Substitutions in a nanobody designed against a protein adenylyltransferase

The site on this protein adenylyltransferase posed a mixed chemical problem. Its helical, strand and loop segments placed aliphatic side chains beside charged and polar groups, so a binder had to cover hydrophobic surface without leaving buried polar atoms unpaired. All structures and outcomes described here were computed predictions, and no binding was measured.

Target sequence: MKVNKEHLFKKIISLIKKHGVKKVAIFGSYARGEEKPKSDIDILVEFSERKSLLDIVGIEQELSDALGMKVDLLTEKSISPYLIGRIKKEMKVIYE

Starting nanobody: EVQLVESGGGLVQAGGSLRLSCAASGFTFSDAHMGWYRQAPGKQRVVVASISDGGSTYYANSVKGRFTISRDNAKNTVYLQMNSLKPEDTAVYYCARLWFGIARISRSWGQGTQVTVSS

Predicted structure:
Amino acid sequence: MKVNKEHLFKKIISLIKKHGVKKVAIFGSYARGEEKPKSDIDILVEFSERKSLLDIVGIEQELSDALGMKVDLLTEKSISPYLIGRIKKEMKVIYE
Amino acid sequence: EVQLVESGGGLVQAGGSLRLSCAASGFTFSDAHMGWYRQAPGKQRVVVASISDGGSTYYANSVKGRFTISRDNAKNTVYLQMNSLKPEDTAVYYCARLWFGIARISRSWGQGTQVTVSS
Repeated sequence: MKVNKEHLFKKIISLIKKHGVKKVAIFGSYARGEEKPKSDIDILVEFSERKSLLDIVGIEQELSDALGMKVDLLTEKSISPYLIGRIKKEMKVIYE
Repeated sequence: EVQLVESGGGLVQAGGSLRLSCAASGFTFSDAHMGWYRQAPGKQRVVVASISDGGSTYYANSVKGRFTISRDNAKNTVYLQMNSLKPEDTAVYYCARLWFGIARISRSWGQGTQVTVSS
């Protein structure tokens, strides 16, 4: 049976919205359907207000703790122009 | 080459204190964001505290009020003062340099220092 990813995504949205977000997307193995039980989850977020690196590290850890899995949290600003095109092709927007 | 060398770990009774130090080299320390992470056996490495180049701090909820991160730019050193230690604080503690990398928040790690808190 497939993993109930919709419950996971809803939980991610509920946890991150309090930090002020415009857009949340999943990319990487969870977007491609290639995830394994111990896979990290890669999240691309656009925040409503600018966040410091320390803020993002803190939010990333908060998500990891609540989900019981490793979260890699990124903003479009933190991604190389050469990679963003590939990420946008594979990503799944879960909140906008 | 970035080098981060942790020291100050050891065995301590619950309720006790330890001060960890991390000597840094191979980058402009005063411009860097730094952090302390810990990893308990069988668990993921998690952030405990971090400090920006300007001295702003973050603490995990589990250590707020007990741990203090600080930096000395003249000595290229970041510290973690750990008070009121609990058995749950037992872990290998890692110093980290943090920055925005190509595809994620990037981290350089030290080799770690063991902290063991006995009841």

Numbering is sequential along each chain, not by an antibody scheme, and residues belong to the nanobody unless assigned to the target. In the starting model, Leu98, Phe100 and Ile105 of CDR3, the third antigen-binding loop, together covered target Leu53, Ile56 and Val57. Arg107 formed a salt bridge with target Glu60, while framework Val46 and Val47 lay against target Gln61.

(1) The modeled complex suggested that Tyr58→Lys tightened binding relative to the starting design. In CDR2, the tyrosine had rested on target Gly58, whereas the lysine lay along target Leu54 and formed a salt bridge with target Asp55. A hydrocarbon stem ending in a positive charge probably suited these neighbors. Although Gln44 lost contact with target Lys70, this mutant became the running best.

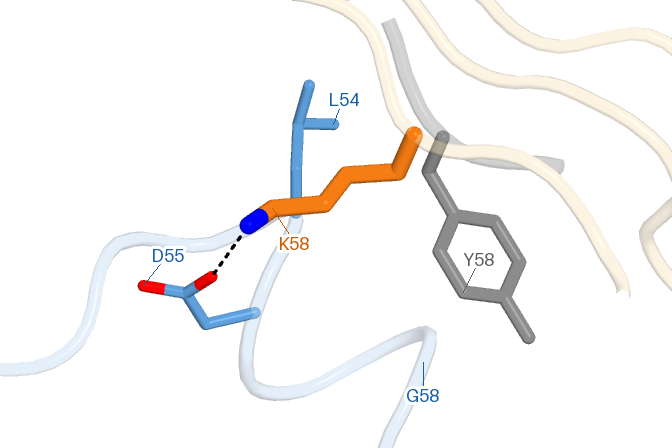
Tyr58→Lys with target Leu54, Asp55 and Gly58, showing the old side chain in gray, the new in orange and target residues in blue. In every panel, a dashed line is a polar contact in that particular model; a bond that most other predictions lack is treated as absent in the text.

(2) As a variant of the running best, Gly101→Ala with Ile105→Arg was predicted to be a far weaker binder. Gly101 had only grazed target Ser78, but Ile105 had covered target Ile56 and Val57. The mutant could not be placed reliably, so the cost of bringing a charge onto that hydrophobic patch remained only a plausible explanation.

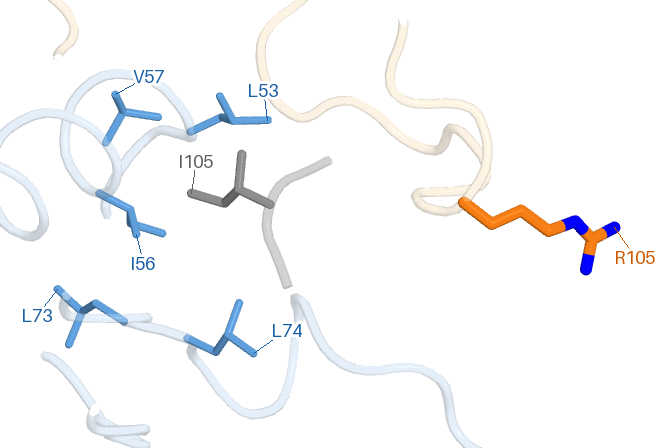
Ile105→Arg, superimposed on the earlier pose, with target Leu53, Ile56 and Val57.

(3) The His33→Asp mutant's predicted grip was about the same as that of the running best. In CDR1, aspartate sat against target Leu53 and Leu54, which histidine had merely brushed, and Ile105 replaced Leu98 in contacting target Leu53. These shifts brought no evident advantage, and the mutant was set aside.

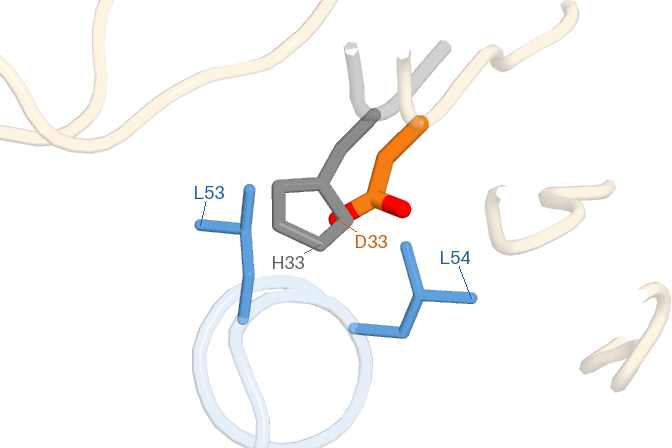
His33→Asp with target Leu53 and Leu54.

(4) The mutant combining Ile51→Val and Ile105→Tyr was expected to associate far less readily than the running best. Ile51 in CDR2 had scarcely reached target Leu54, and no dependable pose emerged for the new side chains. A bulky phenol may have fitted poorly where Ile105 had met target Ile56 and Val57, although neither substitution was tested alone.

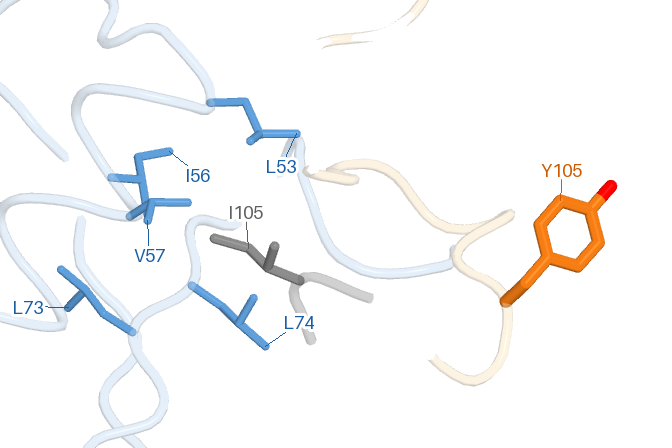
Ile105→Tyr, superimposed on the earlier pose, with target Leu53, Ile56 and Val57.

(5) Modeling suggested that His33→Asp, Trp99→Gln, Phe100→Met and Ile102→Gly together tightened binding. Asp33 again met target Leu53 and Leu54, and position 99 remained peripheral. Met100 kept the contacts with target Leu53 and Ile56 but not Ser78. Gly102 gave up a backbone hydrogen bond to target Ser80 and packing against target Leu83, while Ala103 gained backbone hydrogen bonds to target Thr75 and contact with target Ile79. A more flexible loop may have settled against the target strand, but no single substitution could be credited. All four entered the running best.

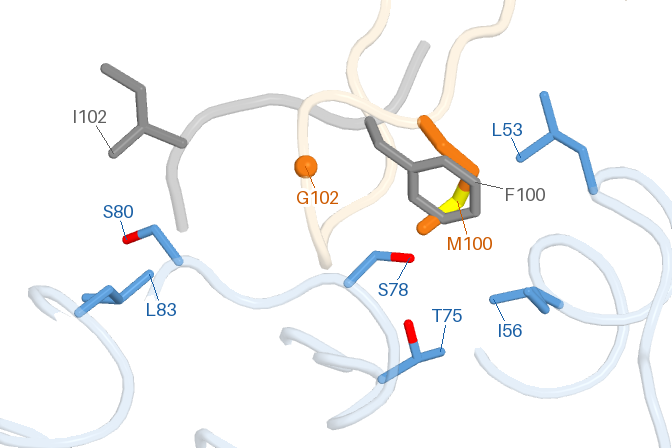
Phe100→Met and Ile102→Gly with target Leu53, Ile56, Thr75, Ser78, Ser80 and Leu83.

(6) Arg104→Leu was predicted to make a much weaker binder than the running best. This CDR3 arginine had lain against target Leu74 and formed a salt bridge with target Asp72. Leucine kept only the hydrophobic contact, and the hydrogen bonds from Ala103 to target Thr75 also disappeared. The charge pair therefore seemed to help hold the loop against the strand.

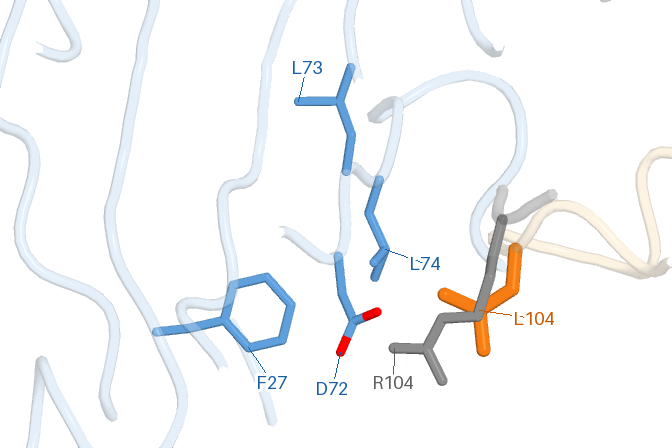
Arg104→Leu with target Phe27, Asp72, Leu73 and Leu74.

(7) With Ile51→Val and Ile105→Met, the computed grip was far looser than before. Position 51 stayed marginal, while Met105 retained target Leu53 and Val57 but lost target Ile56 and Glu60. Isoleucine's branched shape may thus have mattered beyond its hydrophobicity, though a contribution from Val51 could not be excluded.

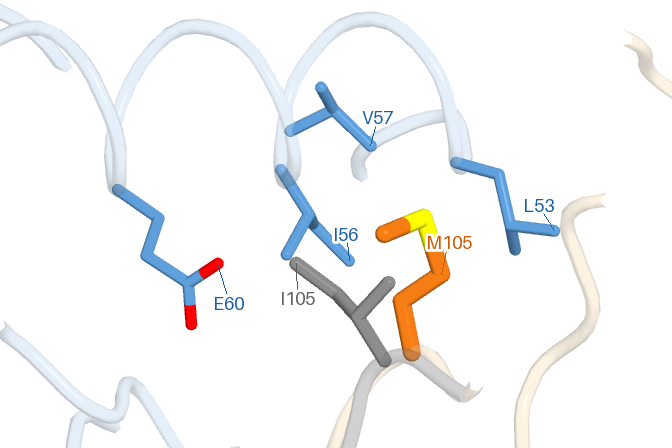
Ile105→Met with target Leu53, Ile56, Val57 and Glu60.

(8) The mutant carrying Gln99→Gly and Met100→Leu was predicted to associate far less readily than the running best. Gln99 had lightly touched target Leu53, and Met100 had covered target Leu53 and Ile56. Glycine might have loosened CDR3, or branched leucine might have fitted poorly, but without a reliable pose the contacts could not settle the cause.

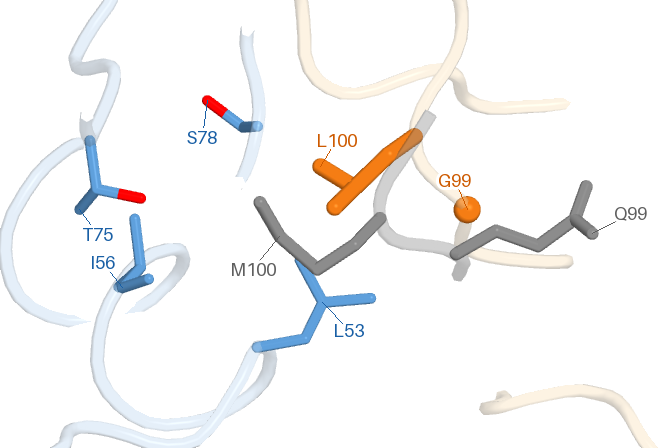
Met100→Leu and Gln99→Gly with target Leu53, Ile56, Thr75 and Ser78.

(9) The modeled complex suggested that Ser50→Met left binding essentially unchanged. The longer CDR2 side chain kept contact with target Leu54 and reached target Val57, which framework Val47 ceased to cover. One hydrophobic contact apparently replaced another, and the running best retained serine.

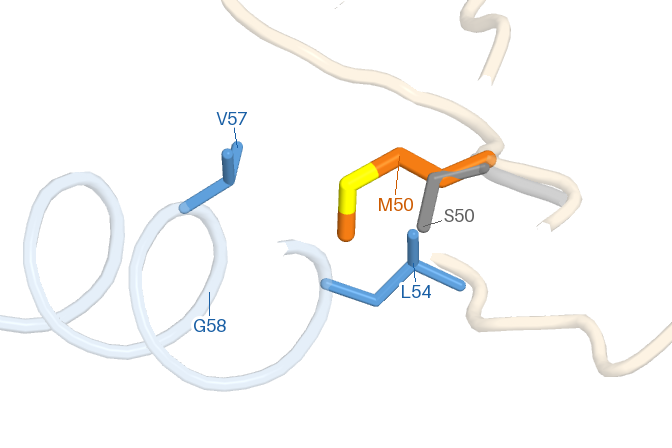
Ser50→Met with target Leu54, Val57 and Gly58.

(10) Ala103→Gly with Ser106→Ala was predicted to give a stronger binder than the running best. Gly103 lost alanine's packing against target Leu74 and Ile79 but preserved the backbone hydrogen bonds to target Thr75. Position 106, also in CDR3, made no persistent contact in either form. Glycine may have eased the backbone geometry, although the contacts alone did not explain the gain. Both substitutions were carried forward.

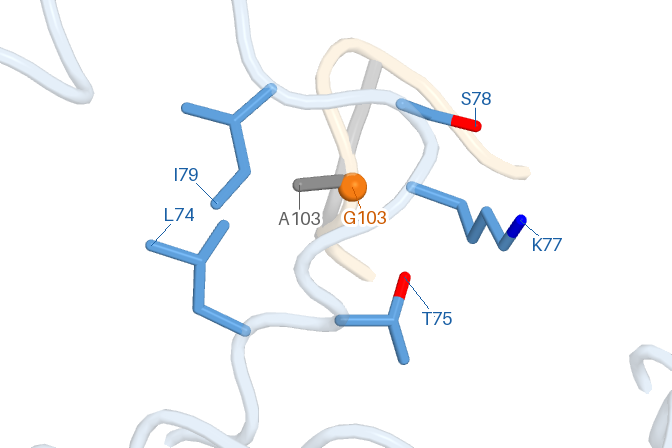
Ala103→Gly with target Leu74, Thr75 and Ile79.

(11) After Asp33→Gly, Ile51→Val, Ser56→Gly and Gly103→Arg, the modeled grip was much looser. Position 33 lost target Leu53 and Leu54, and CDR2 positions 51 and 56 lost their faint contact with target Leu54. Arg103 only skimmed target Ser78 and Ile79, without the hydrogen bonds to target Thr75. Losses at either the helix or the strand could have been responsible.

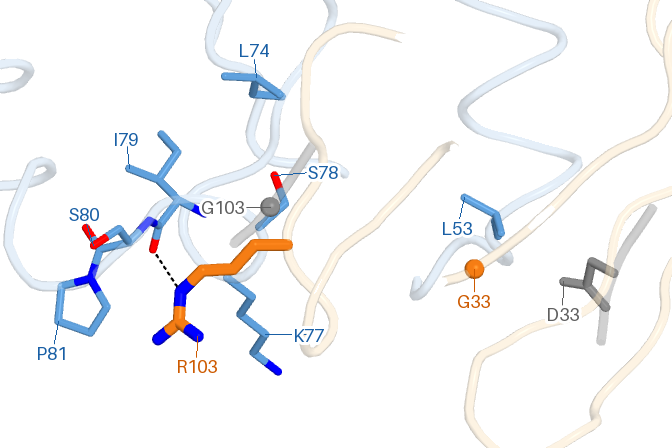
Gly103→Arg and Asp33→Gly with target Leu53, Leu74, Ser78 and Ile79.

(12) The Gly103→Val mutant was expected to associate far less readily than the running best. Valine reached target Leu74 and Leu83, but its backbone bonded to target Ser78 instead of Thr75. Met100 also lost target Ile56, and Ile105 lost target Glu60. This isolated substitution suggested that a branched side chain displaced the loop, at a cost that new hydrophobic contacts did not repay.

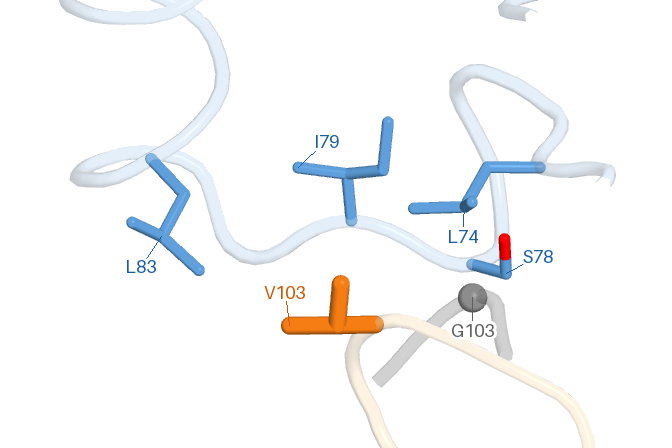
Gly103→Val, with the old binder superimposed on the new pose, beside target Leu74, Ser78, Ile79 and Leu83.

(13) Modeling suggested that Ser50→Asp with Gly102→Leu greatly loosened binding. Ser50 had rested on target Leu54, and Gly102 had grazed target Leu74, Ser78 and Ile79. No trustworthy pose was obtained. A carboxylate beside a hydrophobic residue, or added bulk in the CDR3 loop, could each have been unfavorable.

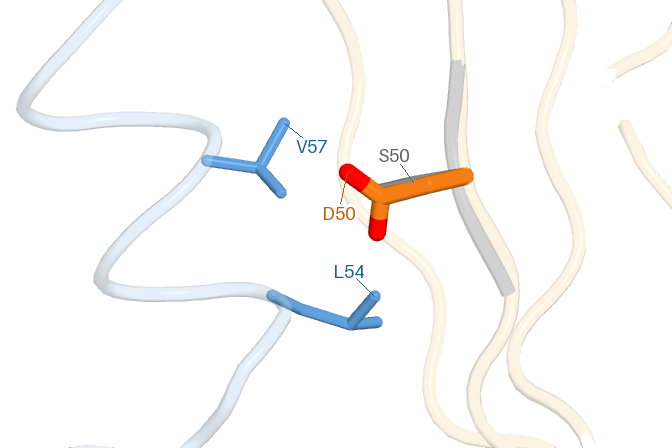
Ser50→Asp, superimposed on the earlier pose, with target Leu54 and Val57.

(14) The combination of Asp33→Asn, Ile51→Val, Gln99→Tyr and Gly103→Leu was a far weaker predicted binder than the running best. Contacts at the first three positions were unchanged. Leu103 met target Leu74 and Glu76 but kept only part of the hydrogen bonding to target Thr75. As with valine, Met100 lost target Ile56 and Ile105 lost target Glu60, which pointed tentatively to bulk at position 103.

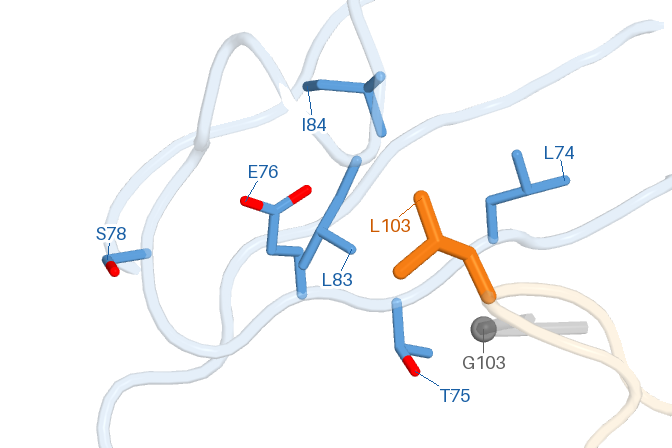
Gly103→Leu with target Leu74, Thr75 and Glu76.

(15) The Asp53→Ser mutant's computed grip was neither appreciably tighter nor looser than before. Neither side chain at this CDR2 position made lasting contact with the target, which probably explained why removing the charge mattered little. The substitution was not retained.

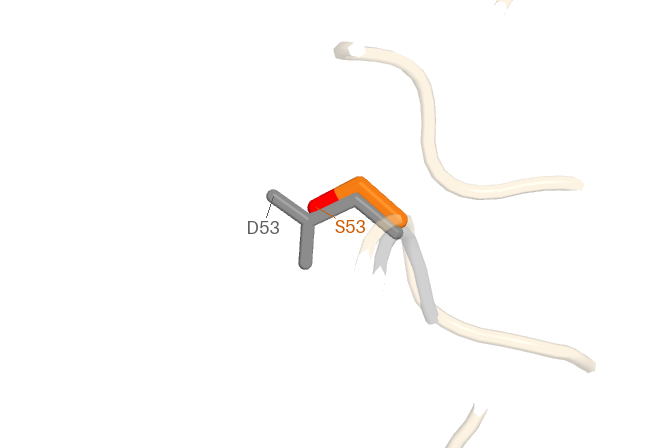
Asp53→Ser, with no target residue near enough to be drawn.

(16) The mutant bearing Gly54→Asp and Gly103→Ala was predicted to associate less readily than the running best. Position 54 in CDR2 remained without stable contact. Ala103 kept the hydrogen bonds to target Thr75 and regained target Leu74 and Ile79, yet Met100 lost target Ile56. Even a methyl group may have shifted the loop, although an effect of Asp54 was not ruled out.

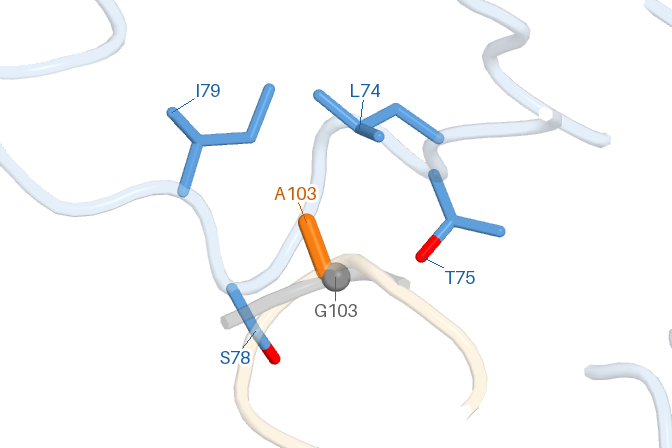
Gly103→Ala with target Leu74, Thr75, Ser78 and Ile79.

The best design overall was mutant 10, which was predicted to bind far better than the starting nanobody and had a confidently modeled interface. It carried His33→Asp, Tyr58→Lys, Trp99→Gln, Phe100→Met, Ile102→Gly, Ala103→Gly and Ser106→Ala.

Final sequence: EVQLVESGGGLVQAGGSLRLSCAASGFTFSDADMGWYRQAPGKQRVVVASISDGGSTKYANSVKGRFTISRDNAKNTVYLQMNSLKPEDTAVYYCARLQMGGGRIARSWGQGTQVTVSS

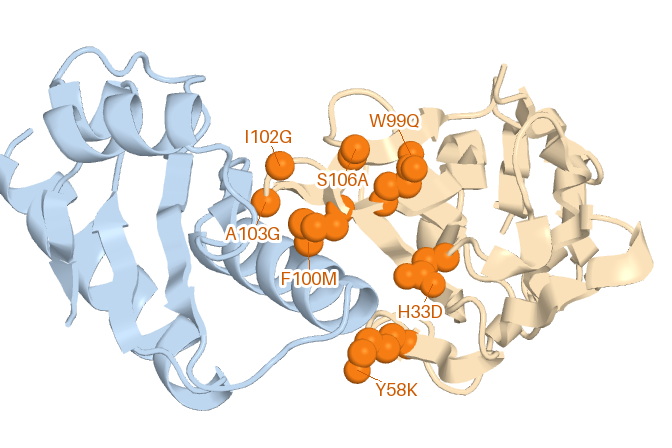
The final complex, with the target in pale blue, the nanobody in pale orange and side chains that differ from the start as orange spheres.

Taken together, the predictions favored a hydrophobic center flanked by complementary charges. Leu98, Met100 and Ile105 covered the helical patch of target Leu53, Ile56 and Val57, while Asp33, Ser50 and Ser52 met target Leu54, and Val46 and Val47 met target Gln61. Long, positive side chains were favored at position 58, opposite target Asp55, and at position 104, opposite target Asp72, each supported by a single substitution. Arg107 paired with target Glu60 but was never varied.

The predictions also favored a CDR3 backbone able to hydrogen bond with target Thr75, and the best arrangement had glycine at positions 102 and 103. They argued against bulk at 103 and against losing the charge at 104. Replacing Ile105 with arginine, tyrosine or methionine also appeared unfavorable, although each came with a second substitution. Extra hydrophobic contact offered no predicted benefit where it displaced existing packing or disturbed the backbone pairing.